# Antibody recognition of a Nocardia DUF4351 protein

The target is a DUF4351 domain-containing protein from Nocardia asteroides, possibly a single domain of it: MSEPEALVTTADRLRAEGELRGRAEGEARGEVRGVVKTLLNQLRLKFGVVPEDVVETVRVADPDDLNRWAGQILTADTIEETLR

The starting binder is an antibody Fv: VH: QVQLQQSDAELVKPGASVKISCKASGYNGTFIIIHWAKQKPEQGLEWIGYIDYKLGKTKYNEKFKGKATLTADKSSSTAYMQLNSLTSEDSAVYFCKRSAIDHWGQGTTLTVSS VL: DIQMTQSPASLSVSVGETVTITCRASENIDNDVAWYQQKQGKSPQLLVYAANKLEDGVPSRFSGSGSGTQYSLKINSLQSEDFGSYYCQHDYYPIITFGGGTRLEIK

This is the structural model for those sequences.
């Protein structure tokens, strides 16, 4: 509960770094994968064990969903609420 | 743990359509992604696509666009694959699977014969 | 699409031997590799995921390795029940591609 804002601040920084590395390589896949990895790490840090179906949902998500979820983790109390 | 039960084998005529089901049991969450694959006799596996029925999203292998349509019924935890305009090239075993690291359904044999 | 080239296509070996099956991806897939065993008439069964993690209940004589574009499945001390077909699969990005398969025959 008290940790969501700290996790989001860290995740925003990590996402920006992943995008920088992906730009250096010139591949859109690298950028999306960087955001995926960051969001999954945030979910694990905030909520503990992340079920495998949730991992897969994040891994297949398009960039718009990923960006929305990265914002929602700031205030969400559950994994389900985060990915709404 | 999730179990995937597919519908029974089908024998159909060319030009028909068929709808194969894949029911997930033992599942109590809202997030599920079901992939589908095709395997012709003595041949390898081809990925058809997936459906994420929480978000209503689908993704298809380009080879199967127009051939396969993926749908799901969240209330019954059942995914469906419809195959249209059947030809003998569609005769195969079709598998559903939950994610890349999980179980496969038992397979549904489709035979397209005149 | 990312291509998976699996080799060998078939292999005939004796019980007790050590077998290595390889998959080469056309680009870096960051360990998003699974290995399956398929017995004739059955569904594929997961052996290894994330390149090197053994699925629960799979005998320890199976192991996966590799990184980047090169991945391998190794079977130590082959048993008679190990014959069948083996497939690698990547799930890098939301697209899945399977390797062409390896038929493992026991002499």
């Amino acid at each position: 509960m008290s940790e969501p804002e700290a996790l989001v601040t860290t995740a925003d920084r990590l996402r920006a770094e992943g995008e920088l590395r992906g730009r250096a390589e010139g591949e859109a896949r690298g950028e999306v994968r960087g955001v995926v990895k960051t969001l999954l790490n945030q979910l694990r840090l905030k909520f503990g064990v992340v079920p495998e179906d949730v991992v897969e949902t994040v891994r297949v998500a398009d960039p718009d969903d990923l960006n929305r979820w990265a914002g929602q983790i700031l205030t969400a109390d559950t994994i389900e609420e985060t990915l709404r | 743990q999730v179990q995937l039960q597919q519908s029974d084998a089908e024998l159909v005529k060319p030009g028909a359509s068929v709808k194969i089901s894949c029911k997930a049991s033992g599942y109590n969450g809202t997030f599920i992604i079901i992939h589908w694959a095709k395997q012709k006799p003595e041949q390898g596996l081809e990925w058809i696509g997936y459906i994420d029925y929480k978000l209503g999203k689908t993704k298809y292998n380009e080879k199967f666009k127009g051939k396969a349509t993926l749908t799901a019924d969240k209330s019954s935890s059942t995914a469906y694959m419809q195959l249209n305009s059947l030809t003998s090239e569609d005769s195969a075993v079709y598998f559903c699977k939950r994610s890349a690291i999980d179980h496969w359904g038992q397979g549904t044999t489709l035979t397209v014969s005149s | 699409d990312i291509q998976m080239t699996q080799s060998p296509a078939s292999l005939s070996v004796s019980v007790g031997e050590t077998v290595t099956i390889t998959c080469r991806a056309s680009e870096n897939i960051d360990n998003d590799v699974a290995w399956y065993q398929q017995k004739q008439g059955k569904s594929p069964q997961l052996l290894v995921y994330a390149a090197n993690k053994l699925e629960d209940g799979v005998p320890s004589r199976f192991s996966g390795s590799g990184s980047g574009t090169q991945y391998s499945l190794k079977i130590n001390s082959l048993q008679s029940e190990d014959f069948g077909s083996y497939y690698c699969q990547h799930d890098y990005y939301p697209i899945i591609t399977f390797g062409g398969g390896t038929r493992l025959e026991i002499k």

The site is largely helical. The heavy chain meets an acidic stretch (E52, D53, E56) and nearby nonpolar groups on V54, T57, V60, W69 and L83. The light chain faces the basic residues R29, R33, K37 and R59.

Antibody residues carry the prefix H: or L: and are numbered sequentially along each chain, while target residues have no prefix. Each variant is compared with the working design, the best one so far. All structures and effects are computed, and none has been confirmed by experiment.

## 1. L:P94N

L:P94N, in CDR-L3, is predicted to weaken binding. The proline rests against V60, but the asparagine variant yields no reliable pose, so its contacts are unknown. Proline may help by restraining the loop, though this is only an inference.

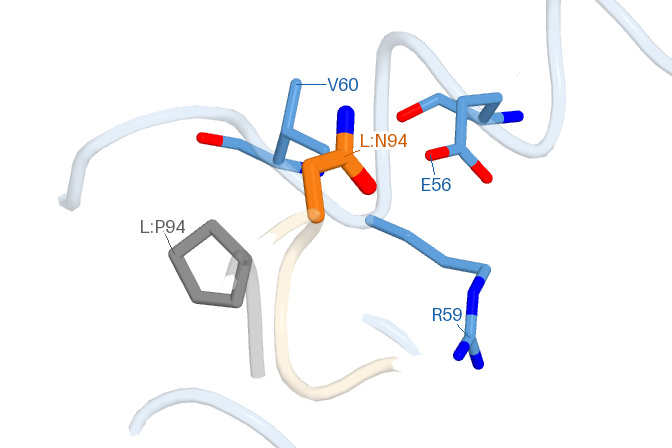
L:P94N overlaid on the earlier pose near E56, R59 and V60, with the old side chain gray, the new one orange and target residues blue. Dashes in these pictures mark polar contacts in a single prediction; only those that persist from model to model count as bonds in the text.

## 2. H:R98T

The CDR-H3 swap H:R98T underperforms in silico. Arginine forms a salt bridge with D53, whereas the short, neutral threonine makes no lasting contact. H:F31 gains a backbone hydrogen bond to D53 but loses its packing on T57. The acidic stretch seems to favor a long, positive partner.

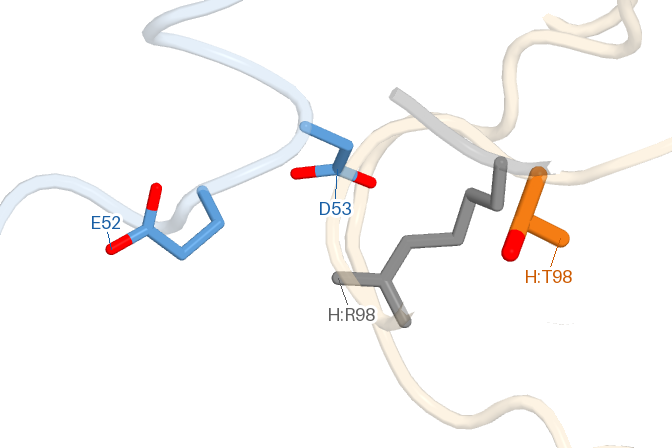
H:R98T beside target residues E52 and D53.

## 3. H:I32L

For H:I32L, in CDR-H1, the predicted effect is positive. Isoleucine has no consistent target contact, and leucine only grazes D53 and T57, which hardly explains the gain. Moving the side-chain branch away from the backbone may suit the loop better. The swap enters the working design.

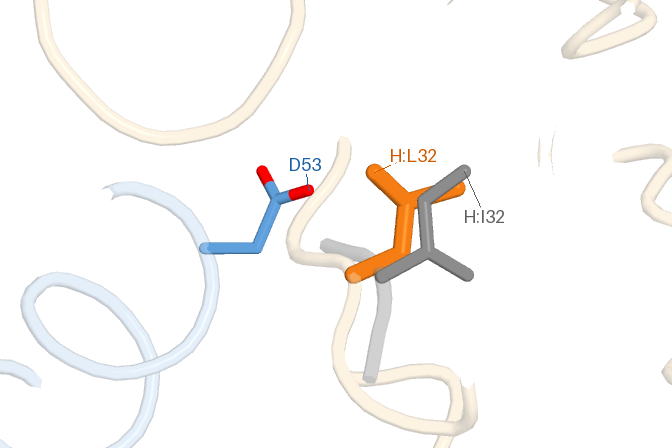
H:I32L beside target residue D53.

## 4. H:F31Y

H:F31Y, in CDR-H1, leaves predicted binding about the same. Both rings lie against D53, V54, T57 and L83, but tyrosine gives up the contact with E80. Its hydroxyl finds no hydrogen-bond partner on the target, and phenylalanine stays.

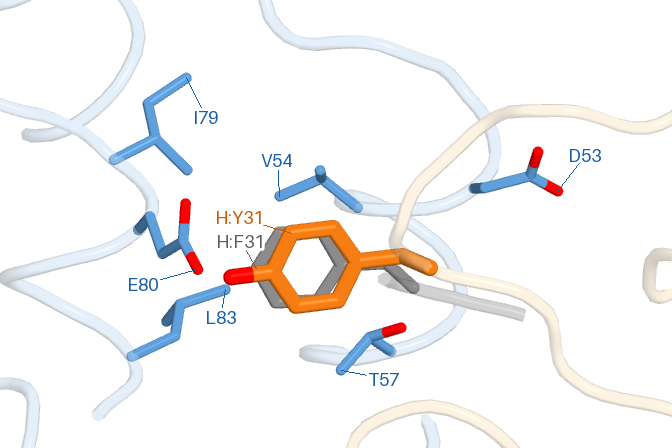
H:F31Y among target residues D53, V54, T57, E80 and L83.

## 5. L:Y93A and L:P94E

Together, the CDR-L3 swaps L:Y93A and L:P94E are predicted to weaken binding. Tyrosine packs against V32, while alanine touches R29. Glutamate reaches V60, which the proline does not steadily contact in the current working design.

H:K57 loses its salt bridge with D65 and replaces H:Y50 as hydrogen-bond partner to the V60 backbone. Removing a ring, removing the proline or placing a charge beside valine could each be costly, and the pair cannot separate these causes.

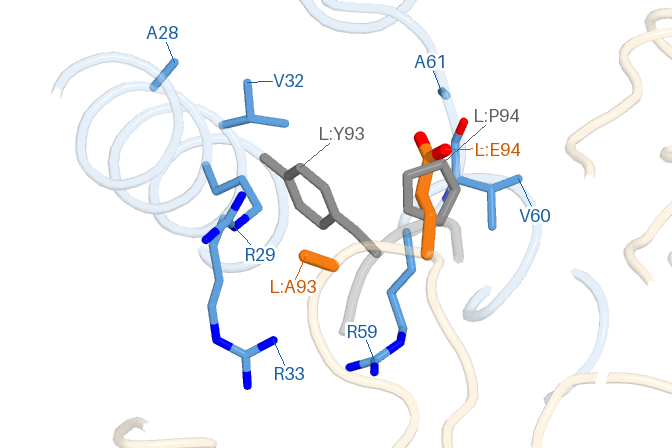
L:Y93A and L:P94E near target residues R29, V32, R59 and V60.

## 6. H:K54Y

With H:K54Y, in CDR-H2, the variant outperforms the working design in silico. Lysine, paired with E80 in the starting model, by now only packs on L83. Tyrosine keeps that packing and hydrogen-bonds to the backbone of L83 and R84, while H:T30 gains a hydrogen bond to E80. A ring with a polar tip plausibly suits this mix of leucine and exposed backbone. The swap is kept.

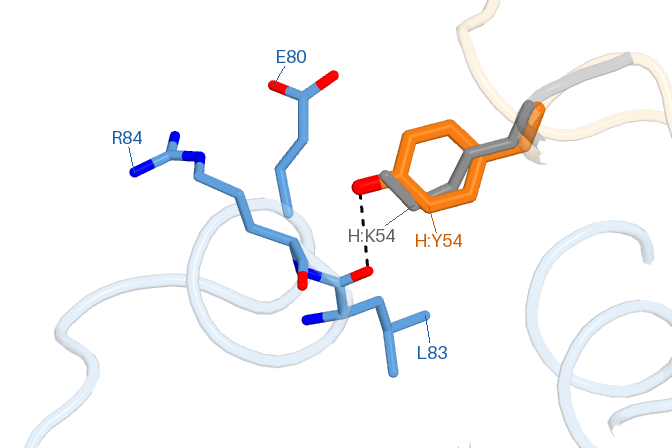
H:K54Y beside target residues E80, L83 and R84.

## 7. H:T30P

The predicted effect of H:T30P, in CDR-H1, is neutral. Threonine's hydrogen bond to E80 gives way to simple packing by proline, which suggests that the bond is replaceable. The working design retains threonine.

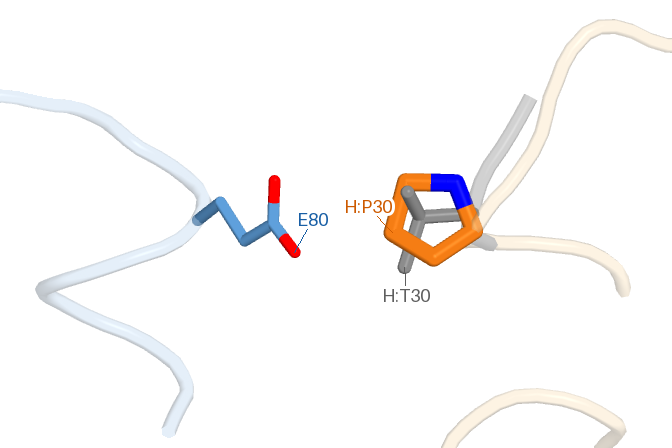
H:T30P beside target residue E80.

## 8. H:R98T

Applied to the updated working design, H:R98T is predicted to weaken binding greatly. The D53 salt bridge again disappears, along with packing of H:F31 on T57 and H:I33 on V60, and the hydrogen bond from H:Y54 to L83. New contacts from H:Y27 to D53 and from H:A100 to E52 and D53 do not compensate. Arginine may therefore help position the wider heavy-chain surface.

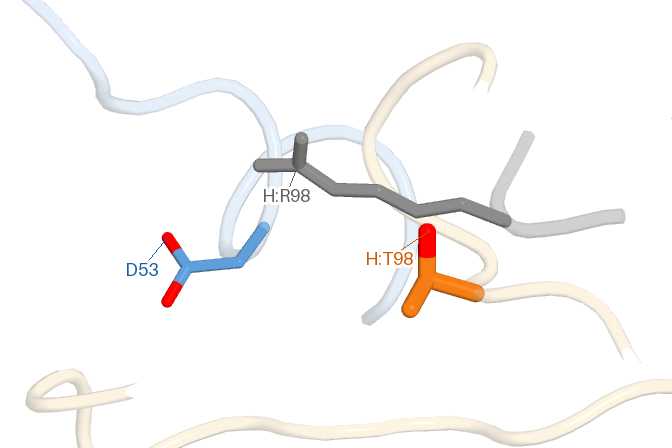
H:R98T beside target residue D53.

## 9. H:I33V and L:Y93D

Combining H:I33V in CDR-H1 with L:Y93D in CDR-L3 is predicted to strengthen binding. Valine preserves isoleucine's packing on E56, T57 and V60. Aspartate trades tyrosine's packing on V32, R59 and V60 for packing and a salt bridge with R29, plus a backbone hydrogen bond to R59.

Nearby, L:D32 gains a salt bridge with K37, and L:D30 a backbone hydrogen bond to R33. Both L:D32 and L:D91 lose their salt bridges with R59, and H:Y54 releases R84. An added acid suits this basic face, but neither swap is tested alone, so the credit belongs to the pair. Both are carried forward.

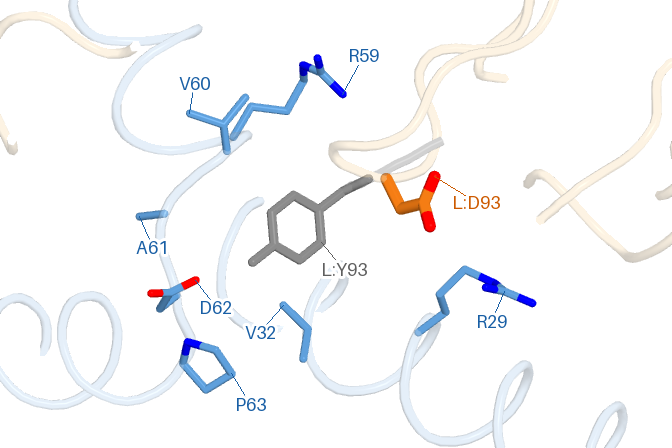
L:Y93D near target residues R29, V32, R59 and V60.

## 10. H:F31Y

In this new background, H:F31Y again makes little predicted difference. The ring keeps D53, V54, T57 and L83 and loses E80, while H:Y54 picks up packing on T57. The hydroxyl still brings no evident benefit, so phenylalanine remains.

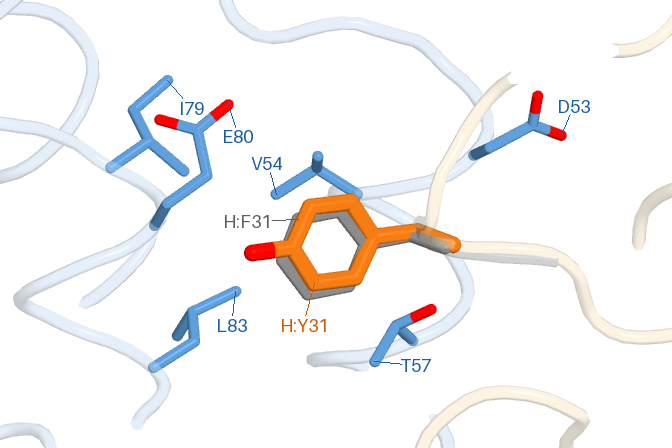
H:F31Y with target residues D53, V54, T57, E80 and L83.

## 11. H:A100S

H:A100S, in CDR-H3, performs on a par with the working design in silico. Either residue makes a backbone hydrogen bond to E56 and packs on R59. A main-chain bond needs no particular side chain, which probably explains the tolerance. Alanine is retained.

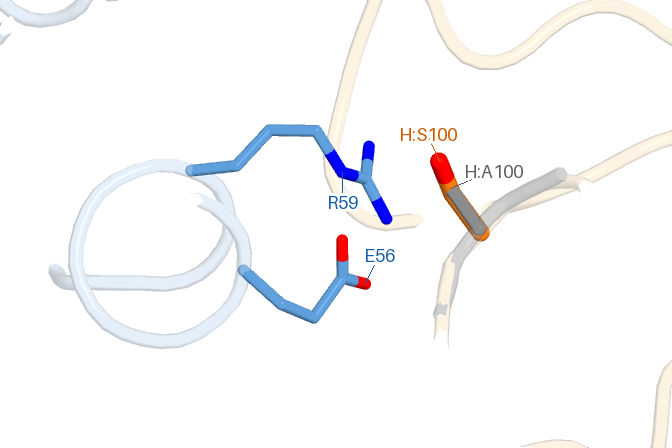
H:A100S beside target residues E56 and R59.

## 12. L:Y92F

Predicted binding is essentially unchanged by L:Y92F, in CDR-L3. Phenylalanine lies against R29 and R33 as tyrosine does, and also touches G30. The hydroxyl appears dispensable, but the swap is not adopted.

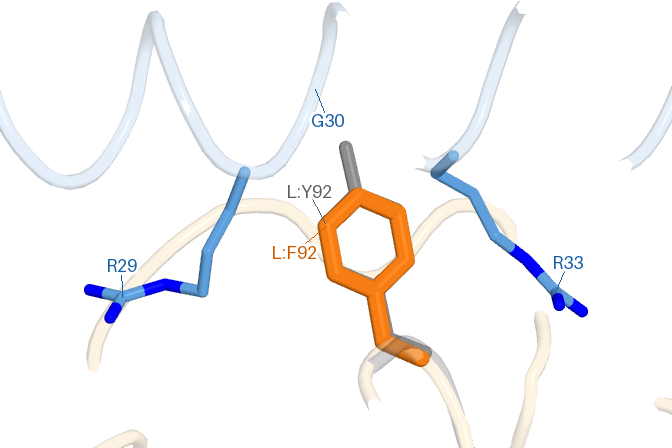
L:Y92F against target residues R29, G30 and R33.

## 13. L:D32E

The CDR-L1 swap L:D32E has no clear predicted effect. Aspartate pairs with R33 and K37, while the longer glutamate pairs with R33 alone and packs against it. L:D30 switches from R33 to K37, so both positive residues keep an acidic partner, a likely reason for the tie. Aspartate stays.

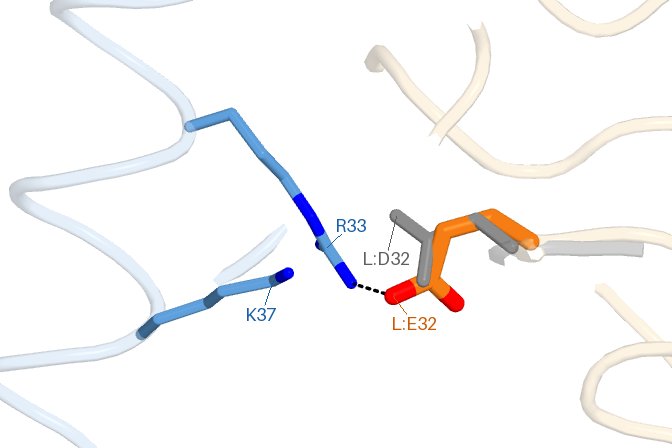
L:D32E beside target residues R33 and K37.

## 14. H:Y50W

H:Y50W, in CDR-H2, comes out about level in silico. Tryptophan still packs on V60 but lacks tyrosine's hydrogen bond to its backbone. Either that bond matters little or the larger ring makes up for it. Tyrosine remains in place.

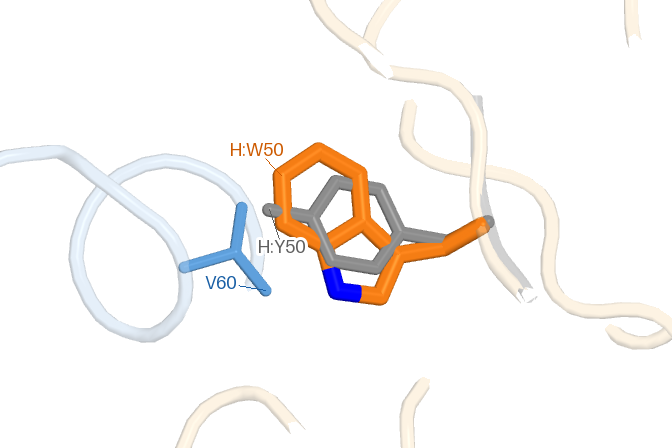
H:Y50W against target residue V60.

## 15. L:Y92I

For L:Y92I, the predicted effect is negative. Isoleucine keeps the contact with R33 but loses R29. Its neighbor L:D93 trades packing on R29 and a backbone hydrogen bond to R59 for packing on R59, and the K37 salt bridge passes from L:D32 to L:D30. Since phenylalanine is tolerated, a flat aromatic face probably fits these arginines better than a branched aliphatic group. The swap is dropped.

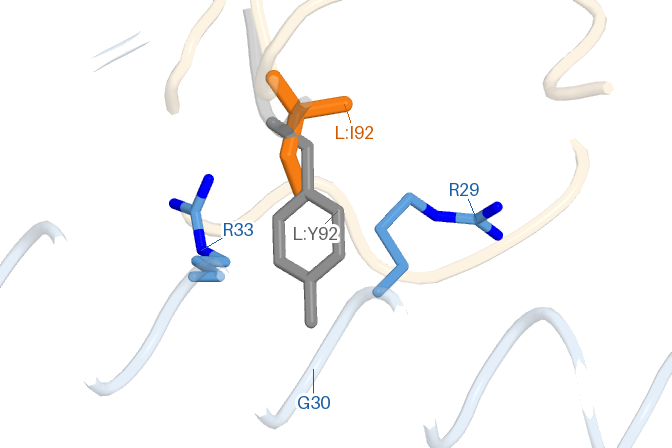
L:Y92I near target residues R29, G30 and R33.

## The resulting design

The best design carries H:I32L, H:I33V, H:K54Y and L:Y93D. It far outperforms the starting antibody in silico, and its interface is modelled with confidence.

Its sequence is: VH: QVQLQQSDAELVKPGASVKISCKASGYNGTFLVIHWAKQKPEQGLEWIGYIDYYLGKTKYNEKFKGKATLTADKSSSTAYMQLNSLTSEDSAVYFCKRSAIDHWGQGTTLTVSS VL: DIQMTQSPASLSVSVGETVTITCRASENIDNDVAWYQQKQGKSPQLLVYAANKLEDGVPSRFSGSGSGTQYSLKINSLQSEDFGSYYCQHDYDPIITFGGGTRLEIK

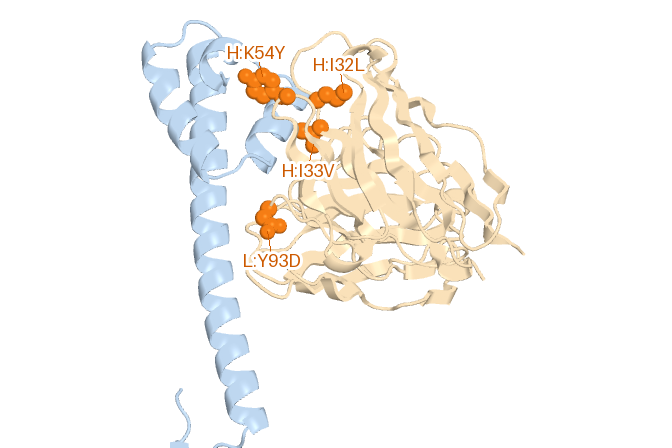
The final complex, with the target pale blue, the binder pale orange and the side chains that differ from the start as orange spheres.

## What this target asks of a binder

On the heavy chain, the predictions favor arginine at H:98 opposite D53, tyrosine at H:54 against L83, and leucine over isoleucine at H:32. Aromatic rings at H:31 and H:50 and a compact nonpolar residue at H:33 cover the surface around V54, T57 and V60. H:H35 with E56, H:L55 with W69, and H:K57 with D62 and D65 complete the main modelled contacts, though these positions are never varied.

On the light chain, the favored design sets acids at L:27, L:30, L:32 and L:93 against R29, R33 and K37, with the support for L:D93 tied to H:V33. It also has an aromatic ring at L:92 and proline at L:94.

The predictions argue against threonine at H:98, isoleucine at L:92, asparagine at L:94, and L:Y93A combined with L:P94E. The swaps tried at H:30, H:31, H:50, H:100 and L:32 are tolerated but offer no computed gain.